Interviewer: The target is a TfoX family protein from Betaproteobacteria.

Target sequence: MPKPLTPRQRFAHHVVDALRGFGPVEARAMFGGFGIFRHGLMFGLIADDQLYFKADDQSAPEFAARGLNPFRYTAKGRTTELRYFQAPPEVFDDDQQMAEWAGKGYECALRAQRVKDARSARSAARRKATPRPRPG

Starting minibinder sequence: QSILEDLFYGFLEEASEFKSEEDLRKYFKDFLSLLDDDVTEEEFEQLIVLFHKEYPNFNDELMAMMIKVIDEEYGIELDFEKLLKIIKSQ

Predicted starting complex, target first:
């Protein structure tokens, strides 16, 4: 018999299943919970049986207007807020709502990736223009 | 203690379970995916210094891997020799 899923693993499977209408996603273990990825970009996270979606200055007001709280991470007696906000609970009962809110998270991840890609392109161009010292 | 440092302790807790440098590299890439696009060069330097302090098998090869992944994923070029100096001064 395969090993039974833990409660955390069961919730992650539930989230991935509920996201089928949005598109294929992957849950990866991290921080004692799960990161939710699409096309290699993290756009959601699972902690304490709660789903959160990535947000930025553009999208965070939509979450705040609904009274949805940011994820709070506590380590070494300190609490830190990440820019991941609670998914509205109706996403689990309505595929169209899930696709809408997951879409906000994924578009945020795409915006962030464009910034990172622009930096990487500039860095690669500088390396091409300036010979690098040999290791050693 | 910064937000980034607190998150990195979560990364370190799970890092002990990885069997290979390739697995650690993949997990580090996933960790970087969690971060906002405004993390600074100084903050990444602090992460590498923290990893050196907390990870018993830290070595130059692992540091080079982290520098490479940060450049590839963020476009921030850390200086290997500068980091060695900082680590030595600890």
């Amino acid at each position: 018999m395969p090993k039974p899923l833990t409660p955390r693993q069961r919730f992650a499977h539930h989230v991935v299943d509920a996201l089928r209408g949005f598109g294929p996603v992957e849950a990866r273990a991290m921080f004692g919970g799960f990161g939710i990825f699409r096309h290699g970009l993290m756009f959601g996270l699972i902690a304490d049986d709660q789903l959160y979606f990535k947000a930025d200055d553009q999208s965070a007001p939509e979450f705040a207007a609904r009274g949805l709280n940011p994820f709070r991470y506590t380590a070494k007696g300190r609490t830190t807020e990440l820019r991941y906000f609670q998914a509205p609970p109706e996403v689990f009962d309505d595929d169209q709502q899930m696709a809408e809110w997951a879409g906000k998270g994924y578009e945020c991840a795409l915006r962030a990736q464009r910034v990172k890609d622009a930096r990487s392109a500039r860095s690669a161009a500088r390396r091409k223009a300036t010979p690098r010292p040999r290791p050693g | 203690q910064s937000i980034l440092e607190d998150l990195f302790y979560g990364f370190l807790e799970e890092a002990s379970e990885f069997k290979s440098e390739e697995d650690l590299r993949k997990y580090f890439k996933d960790f970087l995916s969690l971060l906002d696009d405004d993390v600074t060069e100084e903050e990444f330097e602090q992460l590498i210094v923290l990893f050196h302090k907390e990870y018993p098998n830290f070595n130059d090869e692992l540091m080079a891997m982290m520098i490479k992944v940060i450049d590839e994923e963020y476009g921030i070029e850390l200086d290997f020799e500068k980091l060695l100096k900082i680590i030595k001064s600890q």

All structures, and all gains, losses or ties in binding, are computed rather than measured.

Binder L7, in helix 1, rests against target Y73 and L82. What is the predicted effect of L7V on binding?

Designer: Negligible. Valine loses target L82 but stays against Y73 and adds a backbone hydrogen bond to it, which may compensate. The starting design remains the current lead.

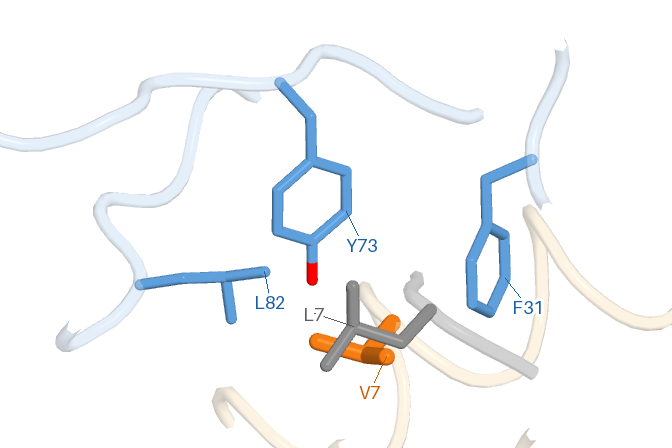
L7V beside target F31, Y73 and L82, with the old side chain gray, the new one orange and target residues blue. Throughout, dashed lines are the polar contacts of just the one model drawn; the description keeps to bonds found in a majority of the models.

Interviewer: Binder Y74, in helix 4, lies against target K116. Assume Y74M is introduced. Is binding predicted to drop?

Designer: No, it is predicted to stay level. Methionine also meets target K116, so that contact seems not to need a ring. The current lead stands.

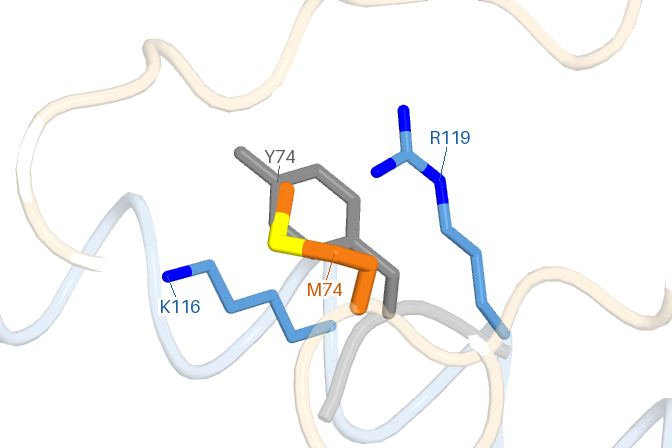
Y74M beside target K116 and R119.

Interviewer: The binder's F31, in helix 2, contacts the target's own F31. Does F31D make the binder stick better?

Designer: No, predicted binding is far worse, and the candidate cannot be placed reliably on the target. Burying a charge where two hydrophobic rings met is probably very costly. Phenylalanine stays.

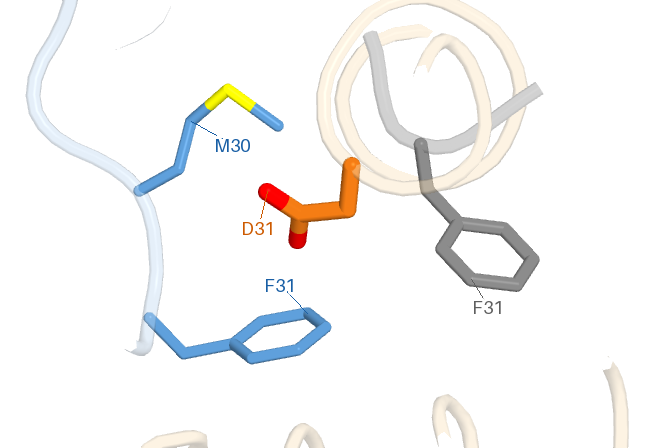
Binder F31D beside target M30 and F31.

Interviewer: Binder L34, also in helix 2, touches target F31 and L82. How would you characterise the impact of L34V on the bound state?

Designer: Its modelled stability is about the same, so leucine stays. Valine keeps target F31 and trades L82 for M42, apparently an even exchange of hydrophobic partners.

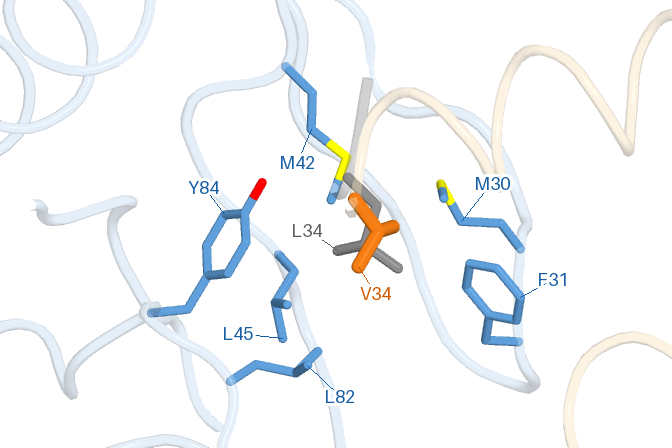
L34V among target F31, M42, L82 and their neighbours.

Interviewer: Binder D6, in helix 1, touches target Y73 and hydrogen-bonds to T80. Quick question: does D6I bind better?

Designer: Yes, predicted binding goes up, and this candidate becomes the current lead. Isoleucine gives up the hydrogen bond but nestles against target Y73, A75, R78 and T80. Even arginine and threonine offer nonpolar carbon surfaces, which likely suit a branched hydrocarbon better than a carboxylate.

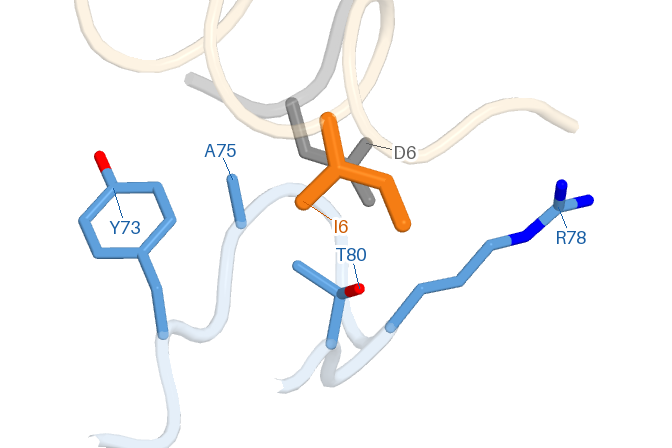
D6I beside target Y73, A75, R78 and T80.

Interviewer: Binder L32, in helix 2, only grazes target K116. Give me a verdict on the predicted binding consequence of L32Y.

Designer: Decline. Tyrosine leans on target K116 and forms a backbone hydrogen bond to it, but the binder shifts. Despite other new contacts, binder I6 loses target R78, binder L7 loses target L82, and binder E14 loses its bond to the target F31 backbone. The larger ring may lever helix 1 out of place, and it is not kept.

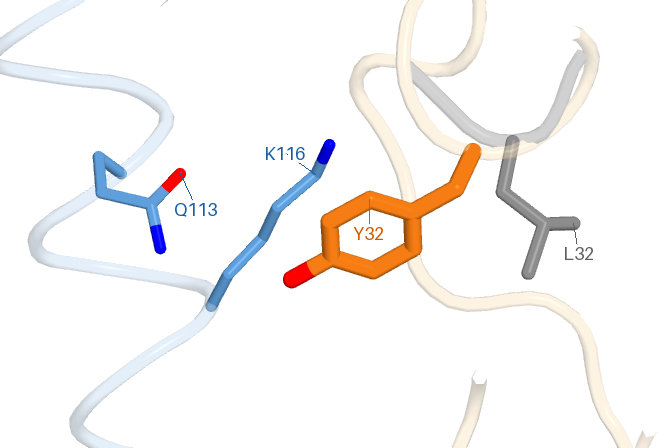
L32Y beside target Q113 and K116.

Interviewer: Binder F11, in helix 1, contacts target F31, while binder Y74 now touches target K116 and R119, with a backbone hydrogen bond to the latter. Suppose F11Y and Y74V come together. Is binding predicted to drop?

Designer: Yes, it is, so neither is carried forward. Binder Y11 hardly reaches target F31, and binder V74 keeps only the backbone bond. Thinner packing is a plausible cause, but I cannot separate the two mutations.

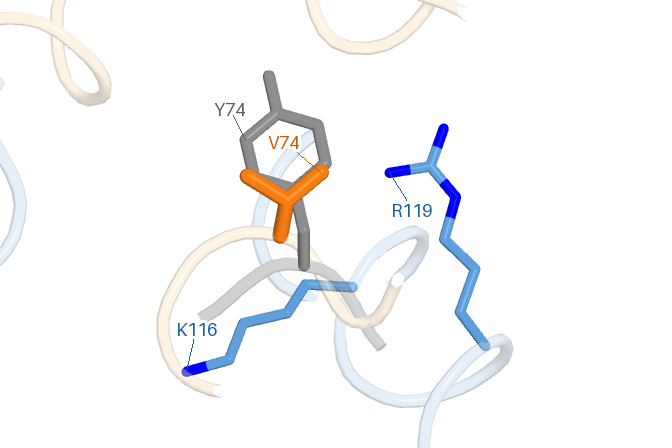
Y74V beside target K116 and R119.

Interviewer: Binder S33, in helix 2, touches target F37 and M42. Binder D37, in the following loop, touches target A112 and V115 and has a backbone hydrogen bond to R119. Do S33G and D37R together improve the grip?

Designer: No, they worsen predicted binding and are set aside. Glycine makes only glancing contacts, and arginine finds no lasting partner. New salt bridges elsewhere apparently fail to compensate. Glycine could loosen the helix, or arginine could be repelled by target R119; either mutation might be responsible.

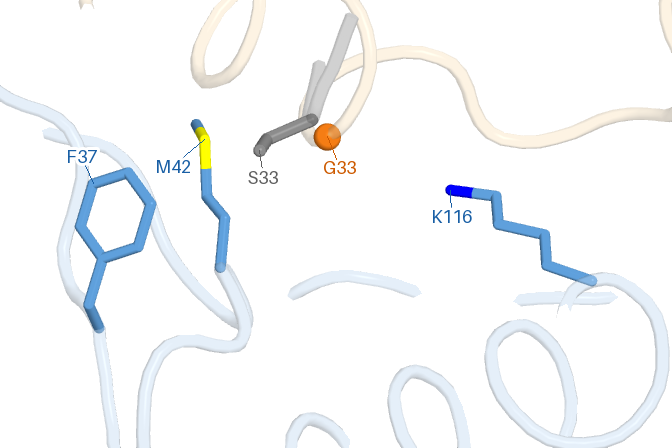
S33G beside target F37, M42 and K116.

Interviewer: Binder E73, in helix 4, just brushes target K116. How does E73D affect the bound state?

Designer: It is predicted to be essentially unaltered. Aspartate keeps the charge and the same faint contact, so the target probably sees little difference. The current lead stands.

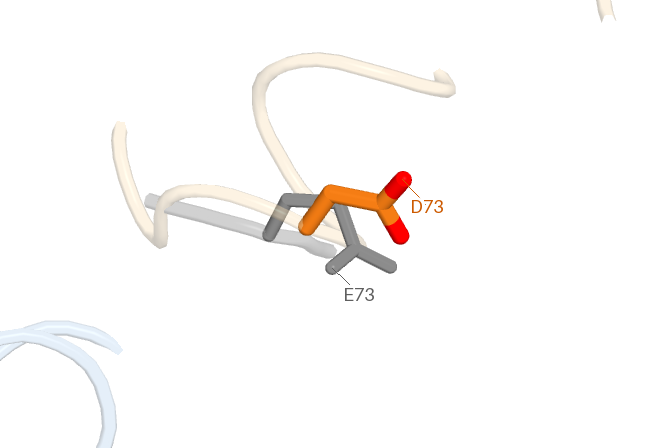
E73D, with no target residue close enough to be drawn.

Interviewer: Binder G10, in helix 1, lightly touches target F31, Y73 and A75. Briefly, does G10F bind better?

Designer: No, it is predicted to bind worse, and glycine stays. The ring reaches target F31, but binder E14 loses its bond to that residue's backbone, and binder Y27 loses target M30. The bulk seems to displace neighbouring contacts.

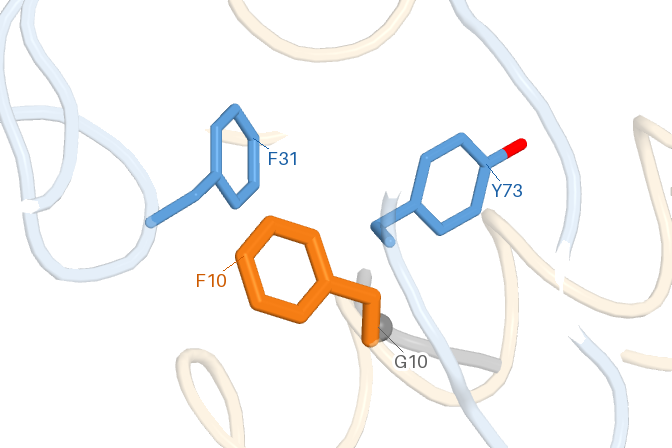
G10F beside target F31 and Y73.

Interviewer: Binder Y9, in helix 1, lies along target K76. What is your binding prediction for Y9K?

Designer: Decline. The new lysine holds no steady contact with the target, plausibly because a positive charge replaces the surface on which target K76 rested. Tyrosine stays.

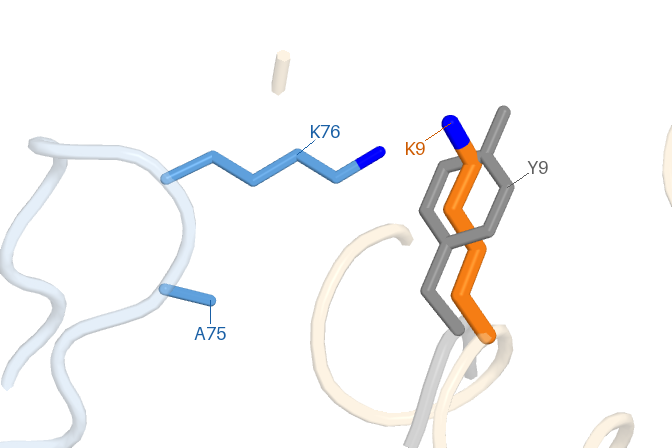
Y9K beside target A75 and K76.

Interviewer: Back at binder G10, with its faint contacts to target F31, Y73 and A75, assume G10V. Is binding predicted to fall?

Designer: Yes, so it is not adopted. Valine meets target F31 and Y73, but binder E14 loses its bonds to the backbone of both target F31 and G32, and binder Y27 again loses target M30. Together with G10F, this suggests little room for a side chain.

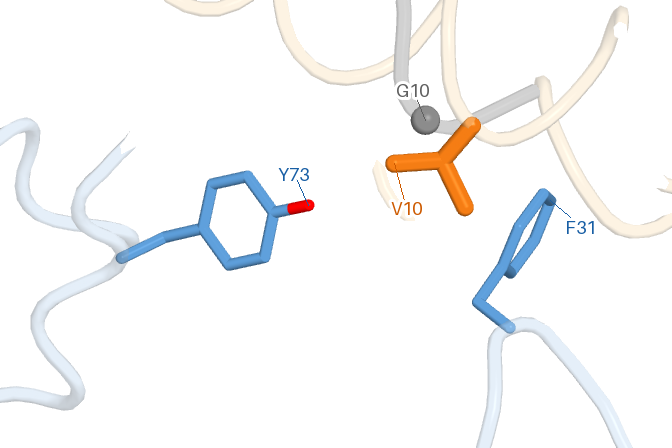
G10V beside target F31 and Y73.

Interviewer: What is your view of Y9L, replacing the binder ring that lies against target K76? Does it stick better?

Designer: No, predicted binding stays roughly where it was, and the current lead is unchanged. Leucine preserves the contact with target K76 that lysine lost, suggesting that nonpolar surface matters more here than aromaticity.

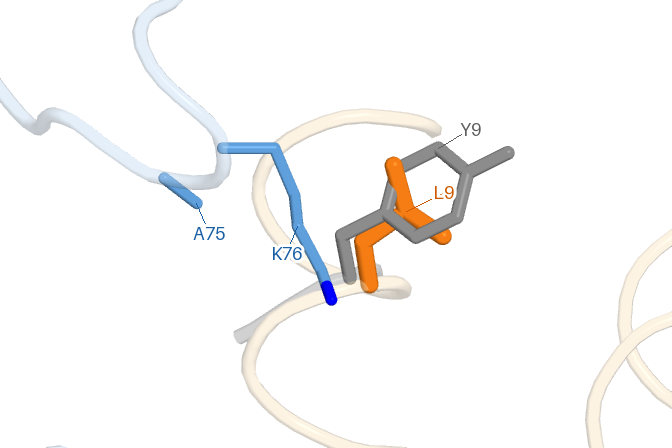
Y9L beside target A75 and K76.

Interviewer: Binder L7 still contacts target Y73 and L82. What does L7M do to the bound state?

Designer: It is predicted to destabilise it, so leucine stays. Methionine keeps both partners, so its own contacts don't explain the result. Elsewhere, binder E14 loses its bond to target F31, and binder Y27 and L34 lose target M30 and L82 respectively. Perhaps the longer chain disturbs the fit where the shorter valine did not.

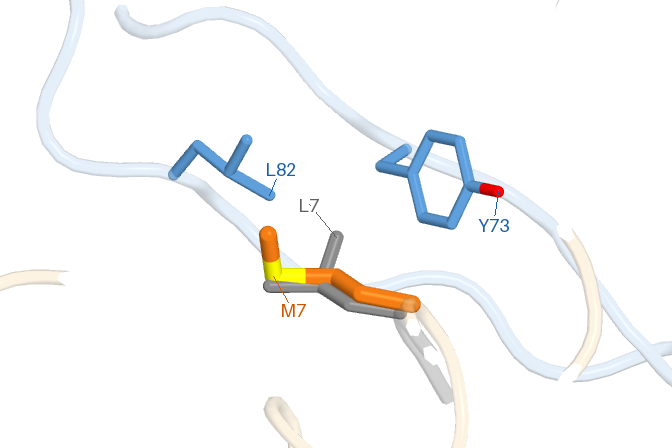
L7M beside target Y73 and L82.

Interviewer: Binder E14, in helix 1, hydrogen-bonds to the backbone of target F31 and G32. Quickly, does E14D bind better?

Designer: Yes, predicted binding rises, and E14D joins D6I in the current lead. Aspartate loses the bond to target G32, but keeps the one to target F31 and also sits against that residue. Binder E5 gains a salt bridge to target R78, while binder S33 and L34 lose some packing. The shorter acid may allow a snugger fit with less flexibility to give up.

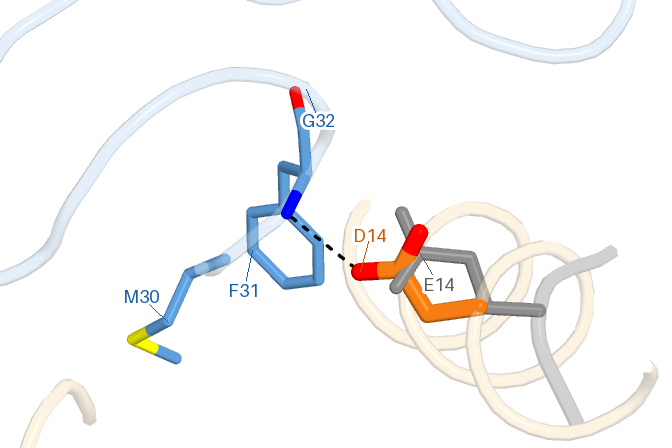
E14D beside target M30, F31 and G32.

Interviewer: Binder I3, early in helix 1, touches target T80, and binder S33 now hydrogen-bonds to the target M42 backbone. What is predicted for binding with I3P and S33Q together?

Designer: Improvement. Both enter the current lead. Proline only skims target T80, which binder L7 now contacts. Glutamine keeps the backbone bond, adds a hydrogen bond to target Q113 and lies against target F37 and L41. Binder L34 also regains target L82 and Y84. Glutamine's reach is an appealing explanation, but neither mutation appears alone, so the credit belongs to the pair.

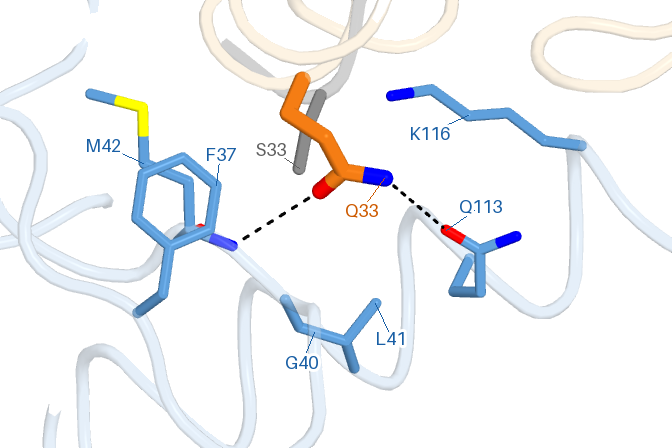
S33Q beside target F37, L41, M42 and Q113.

Interviewer: Binder E77, in a loop, hydrogen-bonds to target S123 and forms a salt bridge with R127. If E77D is introduced, is binding predicted to drop?

Designer: No, it is predicted to hold level, and glutamate stays. Aspartate loses target S123 but forms salt bridges with R127, R132 and R134, plus a backbone bond to R132. These charge pairs near the target's tail may be too exposed and mobile to add much.

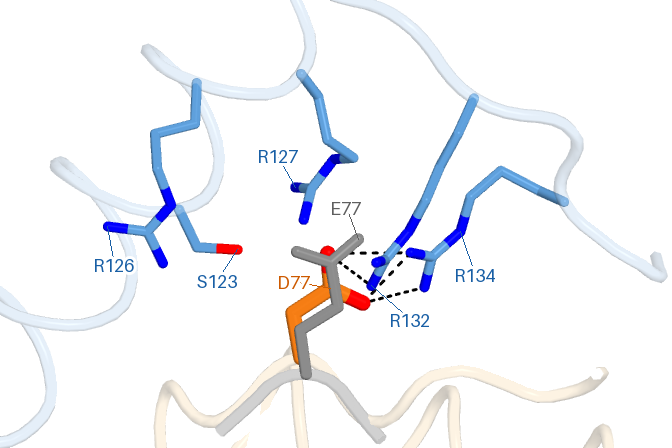
E77D beside target S123, R127, R132 and R134.

Interviewer: Which candidate is best overall?

Designer: The one carrying I3P, D6I, E14D and S33Q. It is predicted to bind far better than the start, with a confidently modelled interface.

Its sequence is: QSPLEILFYGFLEDASEFKSEEDLRKYFKDFLQLLDDDVTEEEFEQLIVLFHKEYPNFNDELMAMMIKVIDEEYGIELDFEKLLKIIKSQ

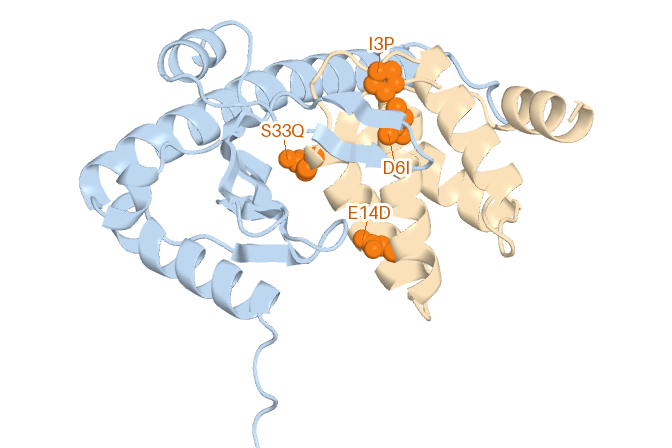
The final complex, with the target pale blue, the binder pale orange and side chains that differ from the start as orange spheres.

Interviewer: What does this target want from a binder?

Designer: The predictions favor a hydrophobic centre around target F31, supplied by binder Y27, F31 and L34, with valine tolerated at 34. Beside it, they prefer a short acid at binder position 14, bonded to the target F31 backbone. Several candidates with weaker predicted binding lose that bond.

Along binder helix 1, they favor isoleucine at 6 and leucine or valine at 7 against target Y73, tyrosine or leucine at 9 against target K76, and glycine at 10. Glutamine at binder 33, reaching target M42 and Q113, is favored in company with proline at 3. Facing the target's basic helix, tyrosine or methionine serves at binder 74, and either acid at 77.

On the binder, the predictions argue most strongly against aspartate at 31, and also against lysine at 9, methionine at 7, added bulk at 10 or 32, and the pairs F11Y with Y74V and S33G with D37R. They favor judging a new contact together with whatever it displaces.